# Designing a minibinder against GabT, substitution by substitution

The starting design was an 83-residue minibinder directed at the bacterial 4-aminobutyrate aminotransferase GabT.

Target sequence: MISSENLLENAIVQGNALRKGLHEIVKNSPHVSDIRGVGLYTGVEIVADRDSGSPDKLRTEKFIDELRERRILIRSCGGDGNVLKIRPPLVFNSSDVTRFLETFSDIAKELL

Starting binder sequence: DEVYKIVLKYTEDELLKMTDEEFLKRLIKAYKETKGKKGVIIRIEFDGEIVFRFTKRELKRFLYRMSSMFENAAEIIKALEED

Predicted complex (target, then binder):
Amino acid sequence: MISSENLLENAIVQGNALRKGLHEIVKNSPHVSDIRGVGLYTGVEIVADRDSGSPDKLRTEKFIDELRERRILIRSCGGDGNVLKIRPPLVFNSSDVTRFLETFSDIAKELL
Amino acid sequence: DEVYKIVLKYTEDELLKMTDEEFLKRLIKAYKETKGKKGVIIRIEFDGEIVFRFTKRELKRFLYRMSSMFENAAEIIKALEED
């Protein structure tokens, strides 16, 4: 049985790696305004452009559709439906983070 | 055999507005509330789901290991040592 302290440590370490990787992928994108989260619980906010900050629900939905085509099921959240809700299992490891980031990057080249 | 419980509850909306640093500061605050208490359990709930449960000792070890990831590592270590 994996202890709570080890699960939380994994979530913090891997979540940090996940969000750092996401920031690198989108750092020059006009369509991502924020990446936030605690541990592996992560949100990516998608906008029409950074200047206006207008929520871009359609782009969010297209991103989710592209993830689904690649067998990754996530949902949107937020009042405007423009946040990618990424909540991997607590045992998500560095290999899992790398694979997710590679897939995310491929989609981001088209949509972000 | 009484148990002192601290329950930290966060909604989806709160989690999406928080950072790891802010969350860990809340854990440090919770640890400080255990001062002088015996039989401590700290429970963390995300969106109504219990995700973590710690003893006082487990939380102390976790915070000590995480101290290197914070700007205020000395503050964390000081809080842990005061107990």

The binder lay across a helix and the neighbouring sheet of the target. On the helix side, binder F52, F54 and F62 gathered around target L8, while R61 and R65 paired with the acidic target residues E5 and E9. On the sheet side, binder L15, L16, M18 and F23 covered target V38 and Y41. Binder E12, D20 and E49 formed salt bridges with target K85, R19 and R87, respectively.

All structures and effects here were computed by comparing predicted interfaces, and none was measured. Each mutant was made from the best design so far, called the parent, and judged against it. Substitutions always refer to the binder.

## F23->L + R65->N

In the F23->L + R65->N mutant, predicted recognition of the target was better. In helix 2, F23 had touched target L8 and V38, and the smaller leucine kept only V38. In helix 3, R65 gave up its salt bridges to target E5 and E9, while the asparagine hydrogen-bonded to E9. Binder R61 also packed against E5.

A short, neutral amide can suit an exposed carboxylate without the cost of immobilizing a long arginine, but neither substitution could be credited individually. The pair became the new parent.

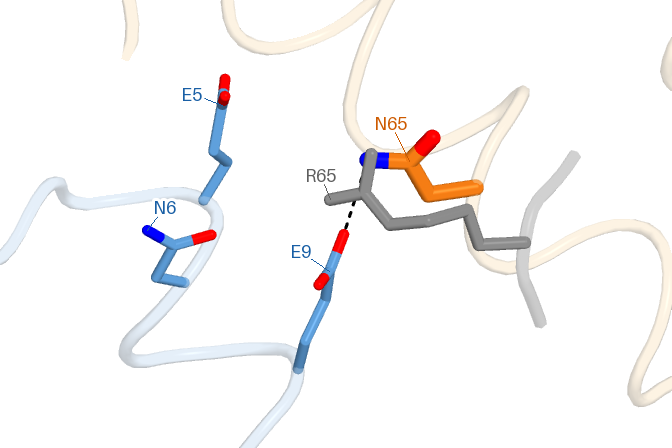
R65->N beside target E5, N6 and E9, with the old side chain in gray, the new one in orange and target residues in blue. Throughout, dashed lines are the polar contacts of just the one model drawn; the text goes by what most predictions agree on, which may be fewer bonds.

## M18->F + E49->I + F62->K

For M18->F + E49->I + F62->K, the predicted strength of binding shrank. Loop residue 18 still packed on target V38. On strand 3, isoleucine lay against target R87 but could not replace the glutamate's salt bridge. In helix 3, lysine paired with target E9 but lost the phenylalanine's packing on L8 and I12. Binder R53 and F54 also lost their contacts with target S4.

Removing both an ion pair and hydrophobic cover probably outweighed the new charge interaction. The parent stayed.

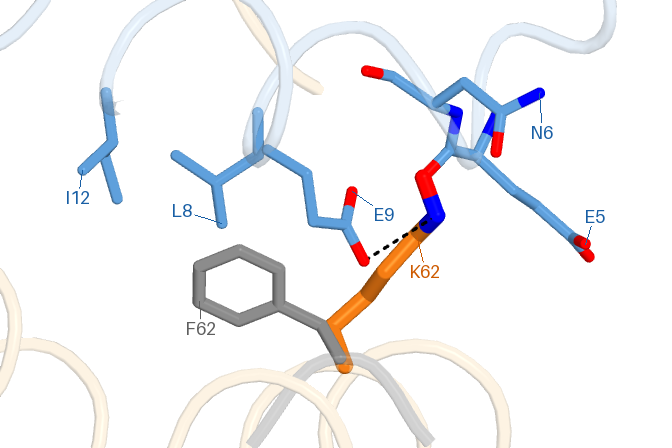
F62->K with target E5, N6, L8, E9 and I12.

## I44->F

The call on I44->F was much worse predicted binding. This strand 2 isoleucine had only grazed target L8, and the phenylalanine made no consistent contact with the target. So small a change in contacts did not explain the drop. One possibility was that the ring disturbed the binder's own packing. The substitution was dropped.

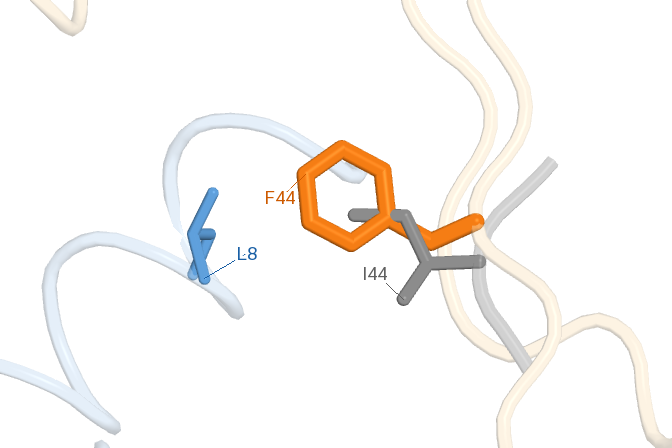
I44->F near target L8.

## D20->V

With D20->V present, the binder's modelled hold on the target loosened. The helix 2 aspartate had formed a salt bridge with target R19, accepted a hydrogen bond from the backbone of G39 and packed on I12. Valine packed on I12 and V38 but could make neither polar interaction.

Extra hydrophobic contact apparently did not compensate for leaving an arginine and a backbone amide without their partner. D20 was kept.

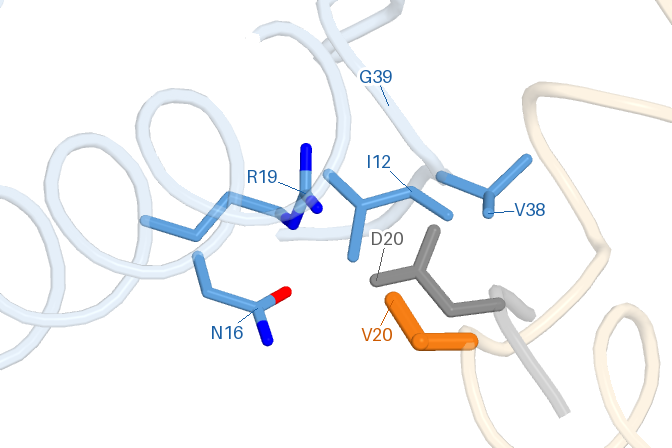
D20->V among target I12, N16, R19, V38 and G39.

## E12->L

The consequence of E12->L was a large fall in predicted binding. In helix 1, the glutamate had rested on target C77 and formed a salt bridge with K85. The mutant could not be placed reliably on the target, so there were no new contacts to compare. Leucine offers nothing to a lysine's charge, which suggested that this ion pair helped position the binder. The parent was unchanged.

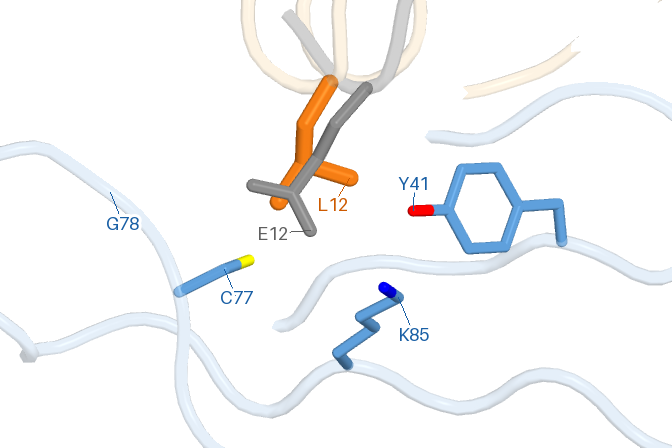
E12->L with target Y41, C77, G78 and K85.

## L16->F

In the L16->F mutant, the target was predicted to be better recognized. The helix 1 leucine had packed only on target Y41, whereas phenylalanine reached T42, G43 and K85 as well. Nearby, binder L15 and M18 gained backbone hydrogen bonds to target V38 and G37, although N65 lost its bond to E9.

A glycine such as target G43 leaves room on a sheet surface, and a flat ring plausibly filled it better than leucine did. F16 was carried forward.

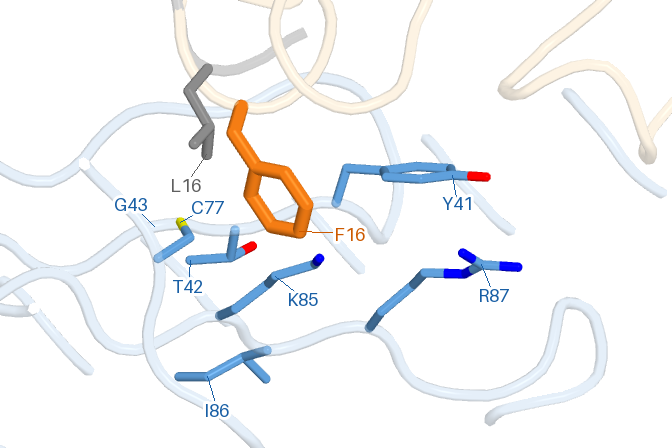
L16->F against target Y41, T42, G43, C77, K85, I86 and R87.

## N65->R

For N65->R, predicted binding strength persisted at about the parent's level. In this parent, the asparagine made only glancing contact with target E5 and E9. Restoring arginine brought back salt bridges to both, while binder R61 stopped packing on E5.

Exposed salt bridges compete with water and often bring little net gain, which may have been the case here. N65 remained.

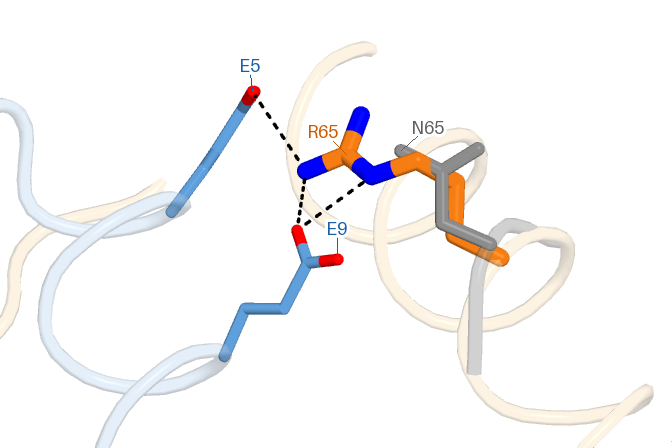
N65->R facing target E5 and E9.

## F62->L

F62->L came out far worse in the prediction. Leucine touched the same target residues as phenylalanine, namely E5, L8 and E9, so the local contacts did not account for the result. Across the interface, however, binder L15, K17 and M18 lost backbone hydrogen bonds to the target's R36–V38 strand.

The larger ring may have been needed to seat the whole binder, which would also fit the poorer mutant containing F62->K. F62 stayed.

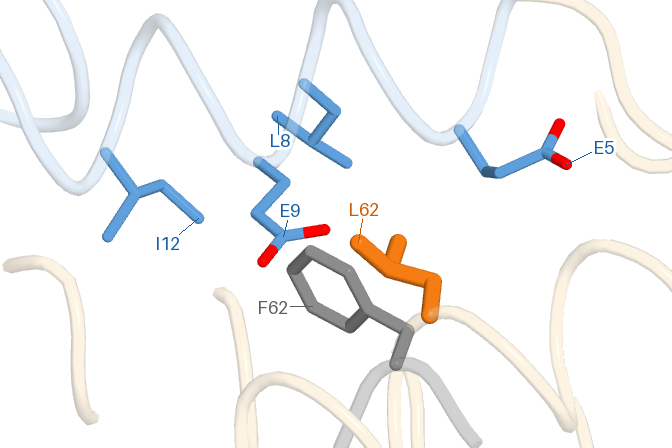
F62->L over target E5, L8, E9 and I12.

## L15->M + N65->R

When L15->M + N65->R was present, the predicted hold slackened. In helix 1, methionine kept the contact with target Y41 but lost both the packing on V38 and the backbone hydrogen bond to it. R65 paired with target E5 and E9 and hydrogen-bonded to N6. Binder F16 traded target T42 and K85 for R36, C77 and V83.

Because N65->R alone had been about neutral in the same parent, the methionine was the likelier cause. Neither substitution was kept.

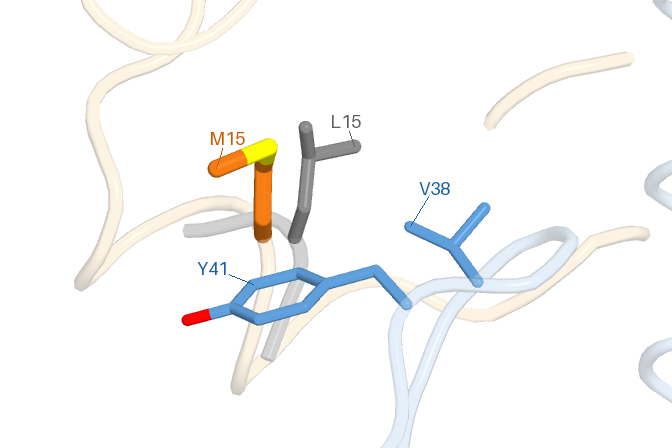
L15->M beside target V38 and Y41.

## M18->I + F54->L + F70->G

The combined effect of M18->I + F54->L + F70->G was improved binding in the model. I18 still packed on target V38, though the backbone hydrogen bond to G37 disappeared. On strand 3, L54 kept target S4 and E5 but no longer reached L8. Loop residue F70 had only brushed target I12, and glycine made no lasting contact. Elsewhere, binder E12 and F16 gained packing on target C77 and lost it on K85.

Trimming bulky side chains may have let the surfaces settle together, though the contacts gave no clear reason. All three substitutions entered the parent.

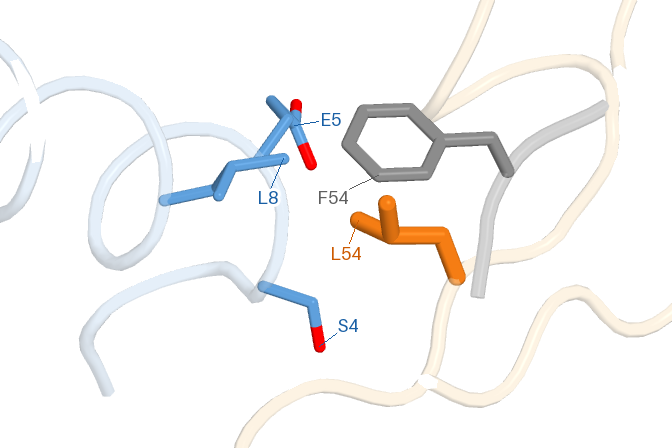
F54->L with target S4, E5 and L8.

## L24->F + N65->R

In the L24->F + N65->R mutant, computed recognition was far poorer. L24 in helix 2 had made no stable target contact, and phenylalanine now reached target I12. R65 replaced the asparagine's hydrogen bond to target E9 with a salt bridge and also bonded to N6. Meanwhile, binder M69 lost its packing on target E9 and V13.

The new ring may have crowded the target helix. The earlier neutrality of N65->R pointed toward F24, but that test had used a different parent. The pair was discarded.

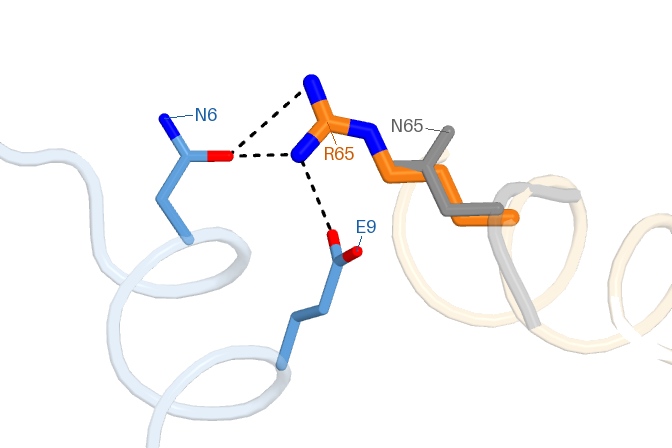
N65->R next to target N6 and E9.

## D20->S + E49->V + M66->R

For D20->S + E49->V + M66->R, the expected strength of binding fell sharply. Serine preserved the hydrogen bond to the target G39 backbone but lost the R19 salt bridge and I12 packing. V49 scarcely reached target R87. In helix 3, R66 swapped a faint contact with target I12 for a salt bridge to E9, while binder N65 and M69 both lost E9.

Removing the acidic partners of the target's arginines was a plausible cause, although the substitutions were not separated. The parent stood.

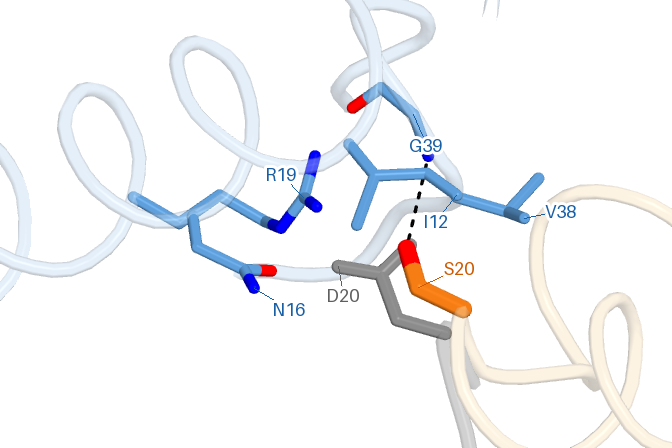
D20->S with target I12, N16, R19, V38 and G39.

## D20->Y + L54->E

The verdict on D20->Y + L54->E was a much weaker predicted interaction. No trustworthy bound arrangement emerged, leaving only the old contacts as a guide. Tyrosine put a bulky neutral ring where aspartate had engaged target R19 and G39. Glutamate put a negative charge where leucine had packed on target S4 and the acidic E5. Crowding, a lost ion pair or repulsion could each have contributed, and neither substitution was retained.

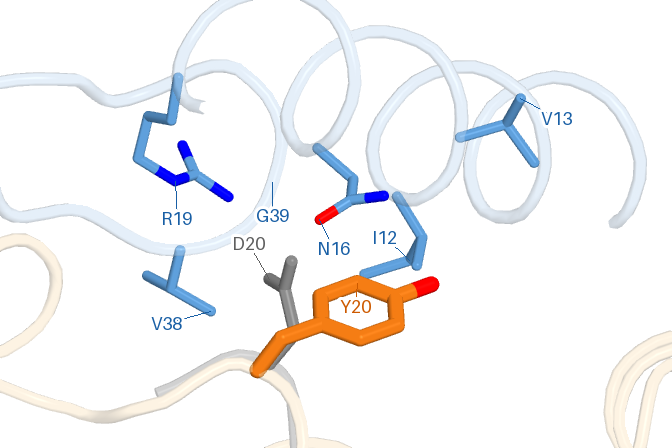
D20->Y laid onto the parent's pose, with target I12, V13, N16, R19, V38 and G39.

## L54->F

With L54->F in place, the modelled hold loosened greatly. The restored phenylalanine kept target S4 and E5 and regained L8, but binder F52 lost its packing on target A11.

This reversal isolated one member of the earlier triple substitution and showed that the prediction strongly preferred leucine in the current parent. The larger ring may have kept F52 from settling against the helix, so touching more target residues was no guarantee of a better fit. L54 was kept.

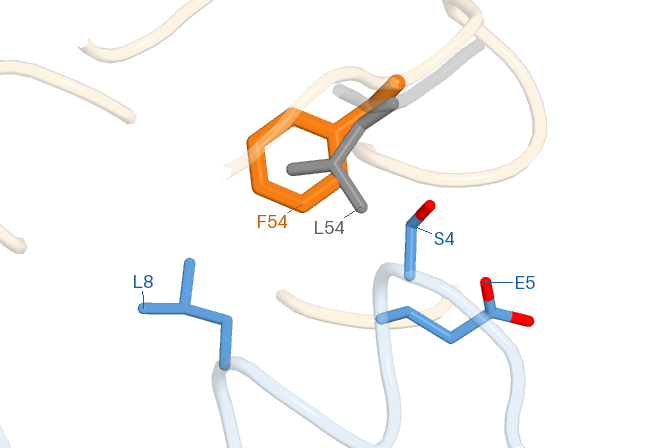
L54->F against target S4, E5 and L8.

## F16->Q + E58->H + R61->M

F16->Q + E58->H + R61->M led to far poorer predicted binding. The model found no dependable placement for this mutant. Glutamine removed the ring that had covered target R36, Y41, T42, G43 and C77. In helix 3, histidine removed a negative charge close to target E5, but methionine removed the salt bridge to that same residue.

Given the earlier gain from L16->F, losing the ring was a reasonable suspect, though it was not isolated here. The parent was retained.

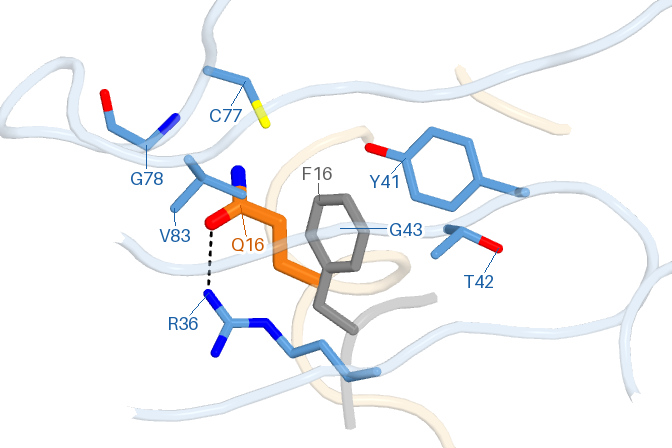
F16->Q with target R36, Y41, T42, G43, C77, G78 and V83.

## L15->M

In the L15->M single mutant, predicted recognition was poorer. Methionine again touched target Y41 but not V38, and a new contact between binder V51 and target L90 did not make up the difference.

This supported the reading of the earlier double mutant. Branched leucine seemed to fit this spot better than the more flexible, linear methionine, and L15 stayed.

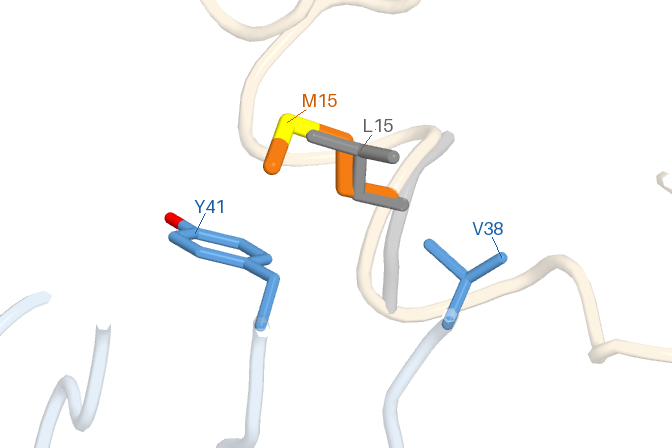
L15->M near target V38 and Y41.

## D47->E

For D47->E, the predicted strength of binding grew. The loop aspartate had formed a salt bridge only with target K85. Glutamate kept it, added a salt bridge to R87, and both hydrogen-bonded to and packed on Y41. The extra methylene apparently brought the same charge within reach of the whole cluster.

Binder L15 and F46 lost their packing on target V38, so losing that L15 contact was probably not the full explanation for L15->M. E47 was carried forward.

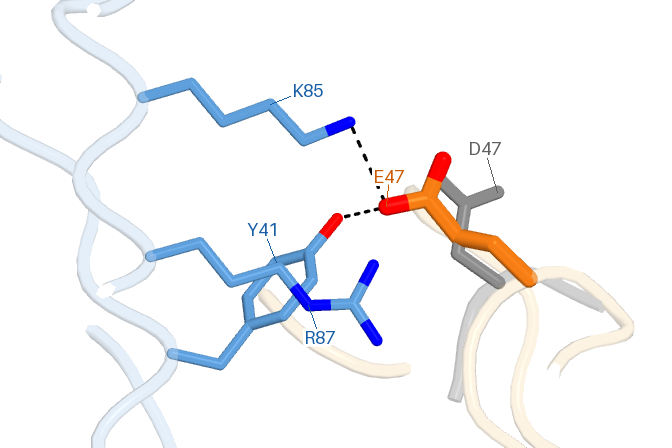
D47->E among target Y41, K85 and R87.

## The final design and what GabT asks of a binder

The best design overall carried L16->F + M18->I + F23->L + D47->E + F54->L + R65->N + F70->G. It was predicted to bind far better than the starting design, with a confidently modelled interface.

Final binder sequence: DEVYKIVLKYTEDELFKITDEELLKRLIKAYKETKGKKGVIIRIEFEGEIVFRLTKRELKRFLYNMSSMGENAAEIIKALEED

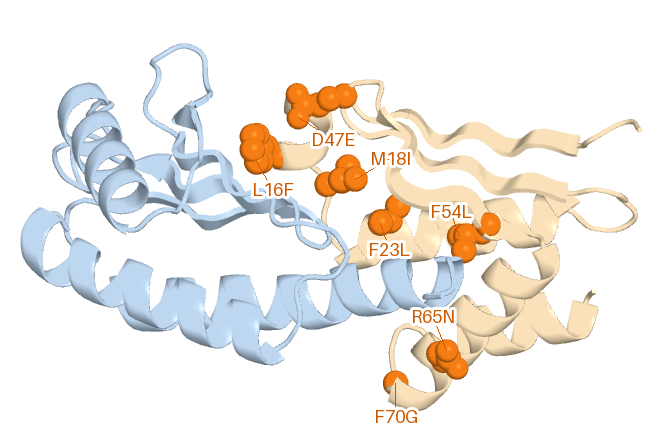
The final complex, with the target in pale blue, the binder in pale orange and side chains that differ from the start as orange spheres.

The predictions favored acidic binder residues facing the target's basic ones: E12 at K85, D20 at R19 and the G39 backbone, and the longer-reaching E47 at K85, R87 and Y41. E49 also paired with R87, though it was never changed alone.

They favored aromatic rings at binder position 16, over target Y41–G43, and at position 62, against the helix around target L8. Leucine was preferred at 15 and 54, and isoleucine over phenylalanine at 44. In the final model, binder I18 and L23 covered target V38, F52 lay on L7, L8, A11 and L90, and R61 paired with E5.

The predictions argued against replacing E12 or D20 with hydrophobic residues, shrinking F62, or adding bulk at 44, 54 and possibly 24. Further positive charge toward target E5 and E9 brought no predicted benefit, and a neutral asparagine was sufficient at binder position 65.